Mutating a minibinder against enamine/imine deaminase

The target was enamine/imine deaminase from Pseudomonadota.

Target sequence: MTAKIRITSPHVAEAAPGLWSNCLQVGDSLYLSGLTSRANDGNTIDGADEYEQSRVIFTKIKHLVEAAGGHIDDVVTLTVFVTRMSGNQGVWRARREFFSGDFPACALVEVTSLAKPEILVEIQGQARLGASSAKPR

Starting binder: SDGMTEEEKEAEIEFVYSQMQISAEQIALLKKLIQEKEEDGDDSDGAEKMLKQFKKVLGEHPEYFQRLLARFLELLQ

Backbone model:
């Protein structure tokens, strides 16, 4: 039986009690909540555009995966929500700064709104611990 | 004190306290994981990288906890 383990990082504040976990581990799989560039004060949204917000988000993802003992390239899939399709290049620019080799499988979609008007980007993902260091086959 | 309603202050106190509890729980988990990994004796490259990350994150928690505690005490004034 594989336990569900909450993974947290000292660099990424958790949601208020009773809402969600930023990262859960089951076996070698990590399940990441949709993350935004919400600052660790719980209120401020960091970054003026999709590029800056995505850099904050990918930094959070990196911290959470590392807290589980993994590497950012262990991320295997991303789903990206933007409020403006014109911002997609900023998301892709930020992504190139964090991943190497074969980038995660990805969908990017435009939505009407996210939790606050200042939030332009939200990114959900999954990782498989060790995937970046495993040989093919 | 300045600029916060009493309700906002109470909400911030609860939030900071919850982050302190989570930090303490993660510290305990990381210590257990490190102990188990070291007792396992697996010295593969993957196991060594994982252990290194656990120790790095464990080492960062005390400073984070102290920043949270400082904020908590500030809010209680």
């Amino acid at each position: 039986m594989t336990a569900k383990i909450r993974i947290t990082s000292p660099h990424v504040a958790e949601a208020a009690p009773g809402l969600w976990s930023n990262c859960l581990q089951v076996g070698d799989s990590l399940y990441l909540s949709g993350l935004t560039s919400r600052a660790n004060d719980g209120n401020t949204i960091d970054g003026a555009d999709e590029y800056e917000q995505s850099r904050v988000i990918f930094t959070k993802i990196k911290h959470l995966v590392e807290a589980a003992g993994g590497h950012i390239d262990d991320v295997v899939t991303l789903t990206v929500f933007v409020t403006r399709m014109s911002g997609n290049q900023g998301v892709w620019r930020a992504r190139r700064e964090f991943f190497s080799g074969d980038f995660p499988a990805c969908a990017l979609v435009e939505v009407t709104s996210l939790a606050k008007p200042e939030i332009l980007v939200e990114i959900q993902g999954q990782a498989r611990l060790g995937a970046s260091s495993a040989k093919p086959r | 004190s300045d600029g916060m309603t009493e309700e906002e202050k109470e909400a911030e106190i609860e939030f900071v306290y919850s982050q302190m509890q989570i930090s303490a729980e993660q510290i305990a988990l990381l210590k257990k994981l490190i102990q188990e990994k070291e007792e396992d004796g697996d010295d593969s490259d993957g196991a060594e990288k994982m252990l290194k990350q656990f120790k790095k994150v464990l080492g960062e928690h005390p400073e984070y906890f102290q920043r949270l505690l400082a904020r908590f005490l500030e809010l209680l004034q």

All structures and binding effects described here were computed, and none was measured.

In round 1, the binder mutation I22F was predicted to hurt binding. I22, on helix 1, had packed against target R6, T8 and E14. The variant could not be placed reliably, perhaps because this binder accommodated the larger ring poorly. The starting design remained the template.

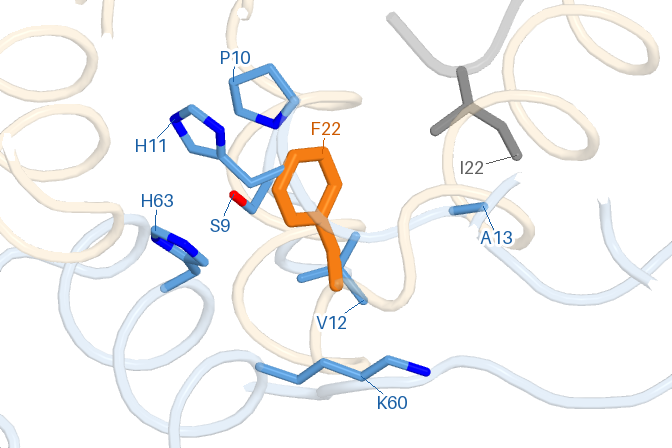
I22F overlaid on the earlier pose near target P10, H11 and V12, with the old side chain gray, the new one orange and target residues blue. The close-ups each come from a single predicted structure, whose polar contacts are dashed; a bond that most other predictions lack is treated as absent in the text.

Round 2 combined F15W, M50I, V57M and Y64N, and the variant was expected to bind less tightly than the template. F15 had only grazed the target, while on helix 2, M50, V57 and Y64 had lain against target G69, A67 and P10, respectively. No dependable complex emerged to show which mutation mattered, and all were dropped.

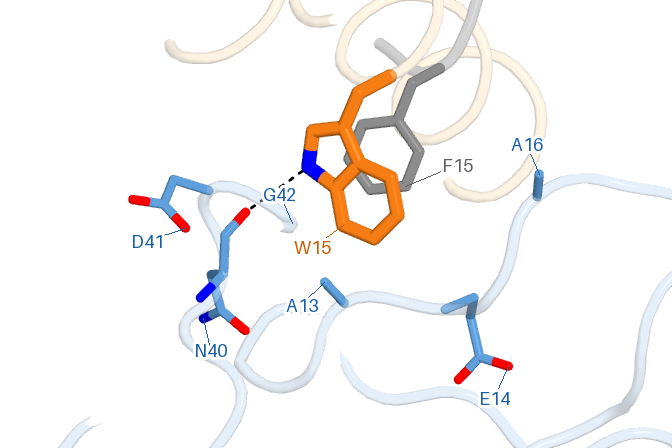
F15W beside target A13, E14, N40 and D41.

Round 3 introduced G46Y and F54L, which by the model's reckoning made a stronger binder. G46 had made no lasting contact, whereas Y46 packed against target L129, G130 and S133 and hydrogen-bonded to the G130 backbone. L54 kept the old contacts with target A68 and G69, and binder M50 gained target L129. The tyrosine plausibly extended the interface, though its effect was not isolated. This pair entered the template.

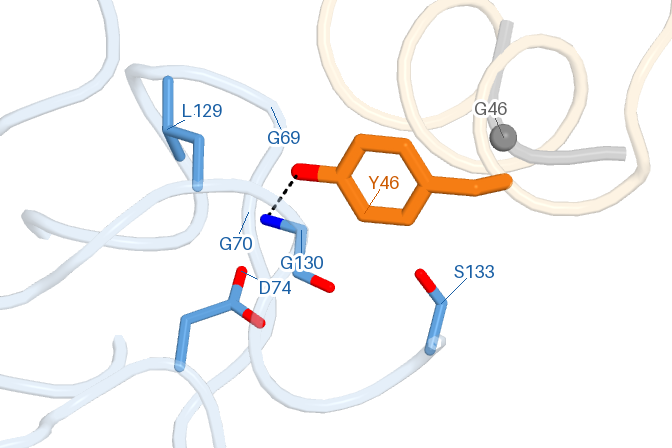
G46Y beside target L129, G130 and S133.

With Q26R in round 4, the predicted association was strongly disfavored relative to the template. Q26, on helix 1, had packed against target I7 and T8 and hydrogen-bonded to both the backbone and side chain of T8. Arginine is longer and cannot accept hydrogen bonds through its side chain, so it probably could not reproduce that arrangement. The variant had no convincing pose and was discarded.

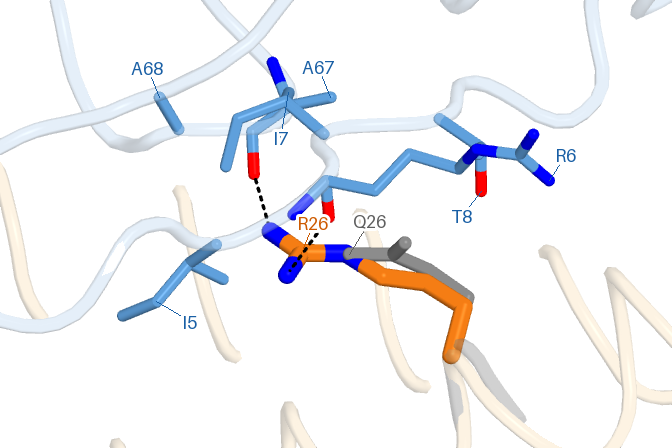
Q26R near target I7, T8 and A67.

Round 5 paired Y46R with Y64F, which would probably compromise binding severely. The mutations removed the ring lying on target L129 and G130 and the hydroxyl of the tyrosine beside target P10. With the binding geometry unresolved, their effects could not be separated, and the template stood.

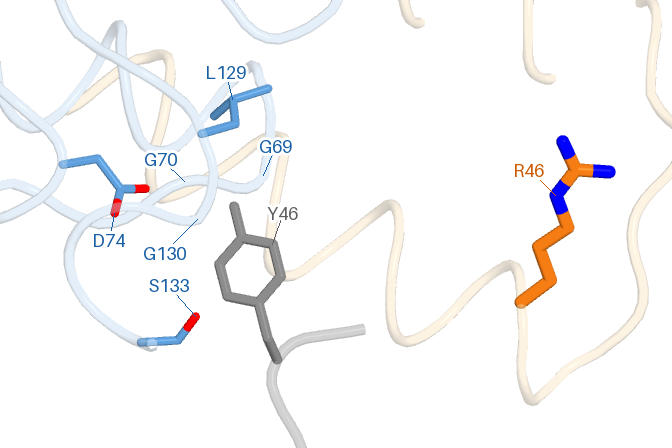
Y46R overlaid on the earlier pose near target L129, G130 and S133.

Given F15W, L30F, Y46F and V57T in round 6, the variant was expected to fall far short of the template. F15 and L30 had been marginal contacts. Y46F removed the hydroxyl available to the target G130 backbone, and V57T put a polar group where valine had met target A67. Either could have been costly, but no trustworthy pose was obtained, and the set was rejected.

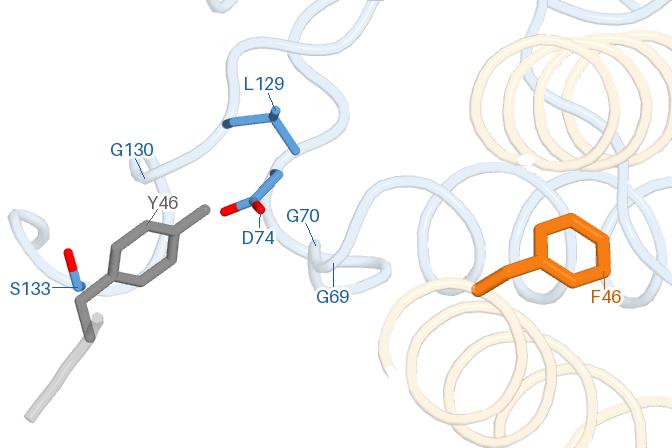
Y46F overlaid on the earlier pose near target L129, G130 and S133.

Round 7 returned to I22F, and the mutation was predicted to help binding. Isoleucine had touched target R6, T8 and E14, while phenylalanine met R6, E14 and P17. A broad ring can cover both a proline and the aliphatic stems of charged residues. The background differed from round 1 only by G46Y and F54L, which may have steadied the binder enough to use the ring. F22 was carried forward.

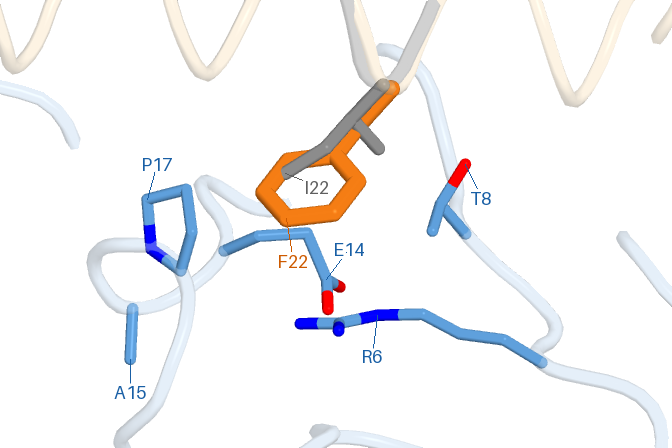
I22F among target R6, T8, E14 and P17.

In round 8, the variant with Y46R and Q53N was modelled as binding far less tightly than the template. R46 touched target G130 and S133 but lost the tyrosine's packing on L129 and its hydrogen bond to G130. The shorter N53 kept target G69 and gave up E66, while bonding to the G70 backbone. That new bond apparently did not repay the losses, and neither mutation was kept.

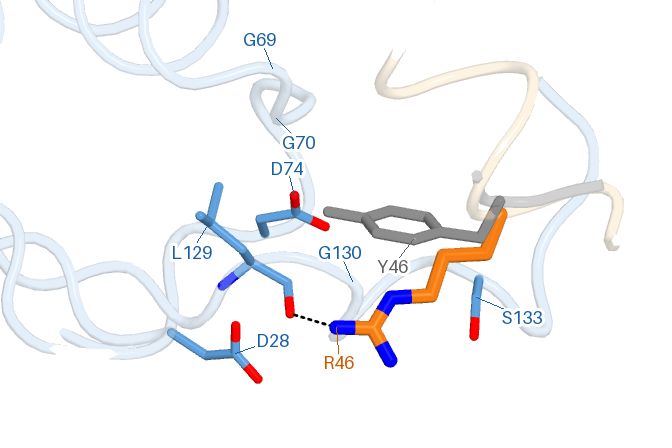
Y46R near target L129, G130 and S133.

Round 9 brought E12N, Q19N, Q26H and H61T, giving a much weaker binder by the model's reckoning. E12 had scarcely reached target D41, but Q19 and Q26 had hydrogen-bonded to the target backbone at E14 and T8, and H61 had rested on target P10. Altering both glutamines may have broken those bonds, although the pose was too uncertain to tell. The template was retained.

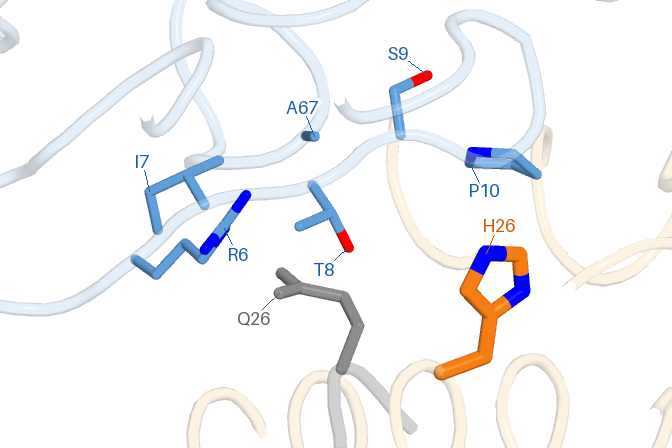
Q26H overlaid on the earlier pose near target I7, T8 and S9.

For the binder carrying M50H, E60T, H61Y and R67I in round 10, computed association was heavily disfavored. M50 had packed on target G69 and L129, and E60 had hydrogen-bonded to target H11. H61 had sat against target P10, with R67 at its fringe. Threonine may have been too short to reach H11, but no clear complex supported that explanation. The mutations were set aside.

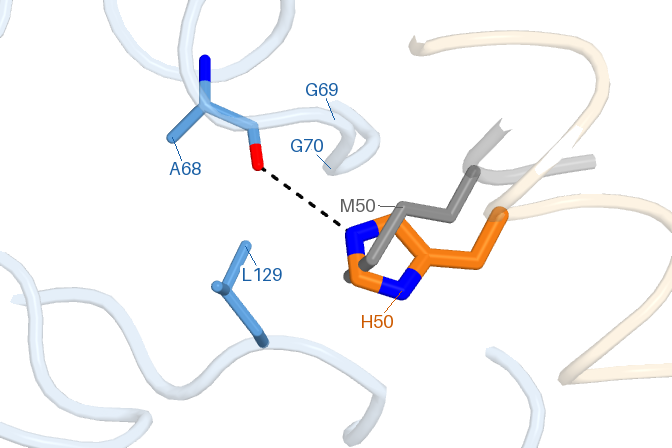
M50H beside target A68, G69 and L129.

Round 11 tested Q19R, Q26V, Y46R and E60Q, which would probably impair binding greatly. Each replaced a hydrogen-bonding residue, whose target partners had been E14, T8, G130 and H11, respectively. Valine offers no side-chain hydrogen bonding at all. The variant found no credible placement, so no single cause could be assigned, and the template was unchanged.

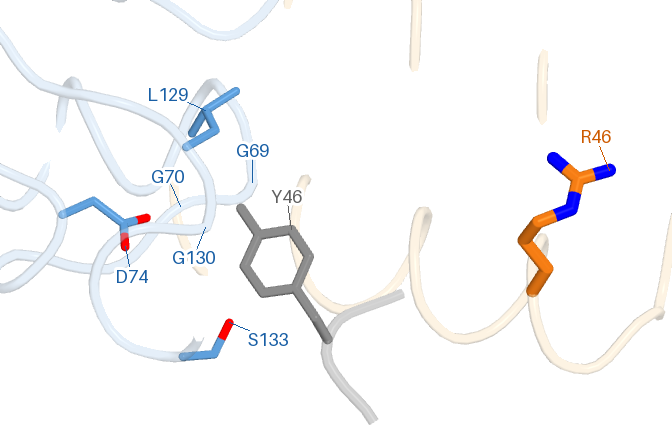
Y46R overlaid on the earlier pose near target G69, L129 and G130.

Given Q53Y alone in round 12, binding was expected to fall well below that of the template. Q53 had packed against target E66 and G69, at the end of a target helix. A bulky, rigid ring may have fitted poorly where the flexible glutamine had lain, though no reliable pose confirmed a clash. Q53 stayed.

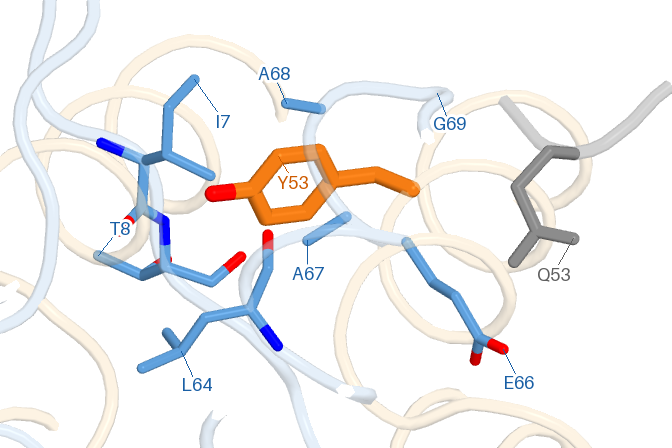
Q53Y overlaid on the earlier pose near target E66, A67 and G69.

In round 13, F15L, F22L, V57F and E60M were together predicted to hurt binding badly. They removed the rings resting on target D41 and G42 and on target R6, E14 and P17, added bulk against target A67, and eliminated the carboxylate bonded to target H11. The complex was too ill-defined to apportion the damage, and none was adopted.

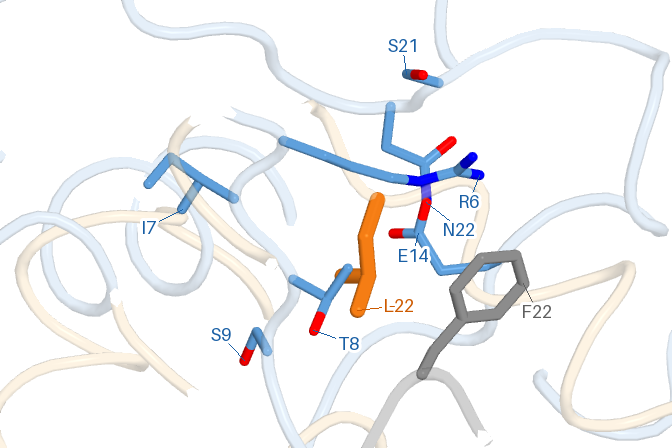
F22L overlaid on the earlier pose near target R6, T8 and E14.

The M50R variant of round 14 was expected to bind much less tightly than the template. R50 kept target G69 and gained a hydrogen bond to the target A68 backbone, but lost methionine's contact with target L129. Binder E60 also stopped packing on target H11. Nonpolar contact with the leucine seemed worth more than the new bond, and M50 was retained.

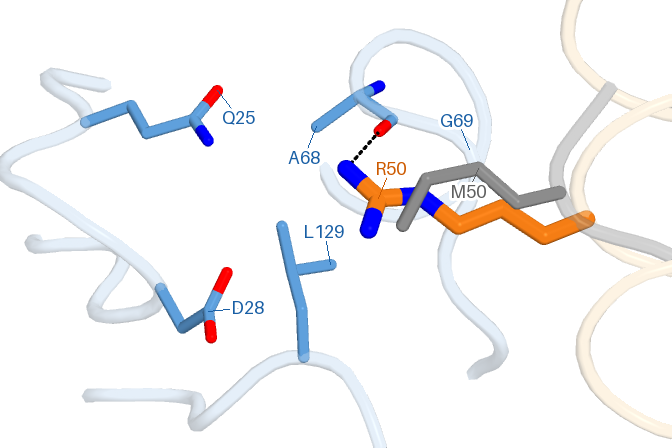
M50R near target A68, G69 and L129.

Round 15 combined D2E, S18Y, Q26R and L29D, yielding a stronger binder by the model's reckoning. Y18 added target A16 to serine's contact with P17. R26 left target I7 and T8 and hydrogen-bonded to the target A67 backbone, where carbonyls near a helix end can suit a positive side chain. D29 lost leucine's contact with target I5, and loop position 2 stayed off the interface. Since Q26R alone had been unfavorable in round 4, it may have depended on these companions or on F22. All four joined the template.

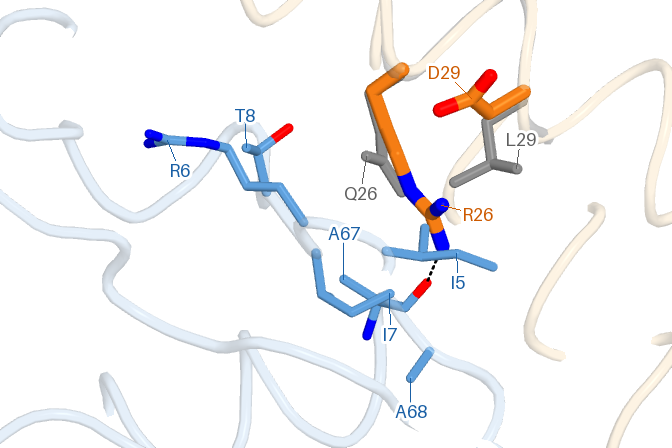
Q26R and L29D near target I5, T8 and A67.

With I27M in round 16, predicted association was favored over the template. Neither residue at this helix 1 position made steady contact with the target, and binder L54 lost its contact with target A68. The contacts did not explain the gain. M27 was kept.

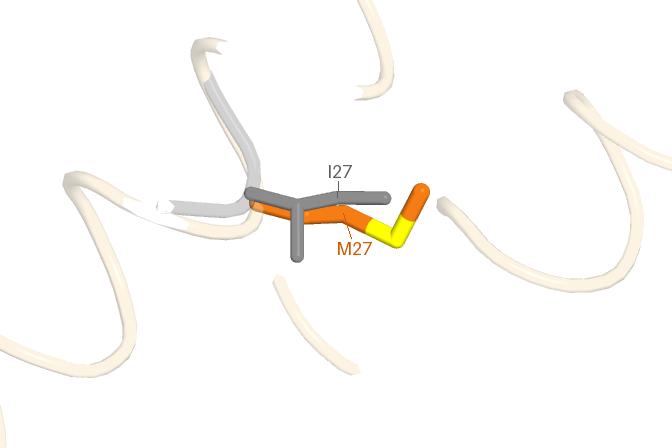
I27M, with no target residue close enough to be drawn.

That variant was the best overall, with a confidently modelled interface and far better predicted binding than the start. It carried D2E, S18Y, I22F, Q26R, I27M, L29D, G46Y and F54L.

Final binder: SEGMTEEEKEAEIEFVYYQMQFSAERMADLKKLIQEKEEDGDDSDYAEKMLKQLKKVLGEHPEYFQRLLARFLELLQ

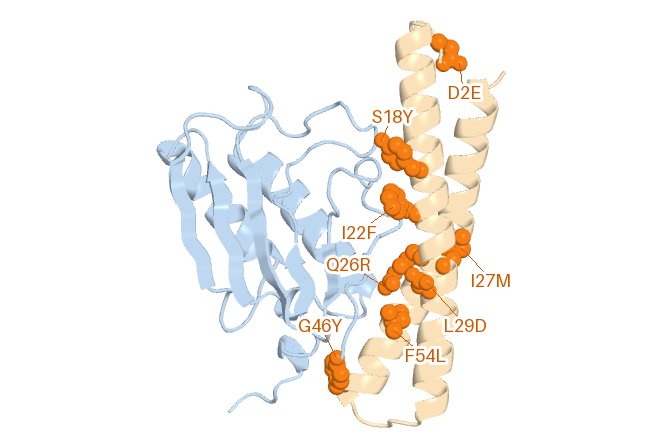
The whole final complex, with the target pale blue, the binder pale orange and side chains that differ from the start as orange spheres.

On helix 1, the predictions favored aromatic residues against the target's loops: F15 on target N40 to G42, Y18 on target A16 and P17, and F22 on target R6, T8, E14 and P17. Q19 bonded to the target E14 backbone. Position 26 supplied a hydrogen bond, as glutamine to target T8 or, in the later background, arginine to target A67.

On helix 2, they favored Y46 and nonpolar M50 against target L129, although the Y46 hydrogen bond was absent from the final model. Flexible Q53 and aliphatic L54 and V57 covered the target stretch from E66 to G69. E60 bonded to target H11, while the rings of H61 and Y64 met target P10. Many of these preferences rested only on grouped mutations.

The predictions argued against arginine at 50, tyrosine at 53 and, less directly, arginine at 46. Trading packing for a new hydrogen bond was unfavorable on helix 2, while I22F and Q26R showed that a mutation disfavored in one background could belong in a better design later.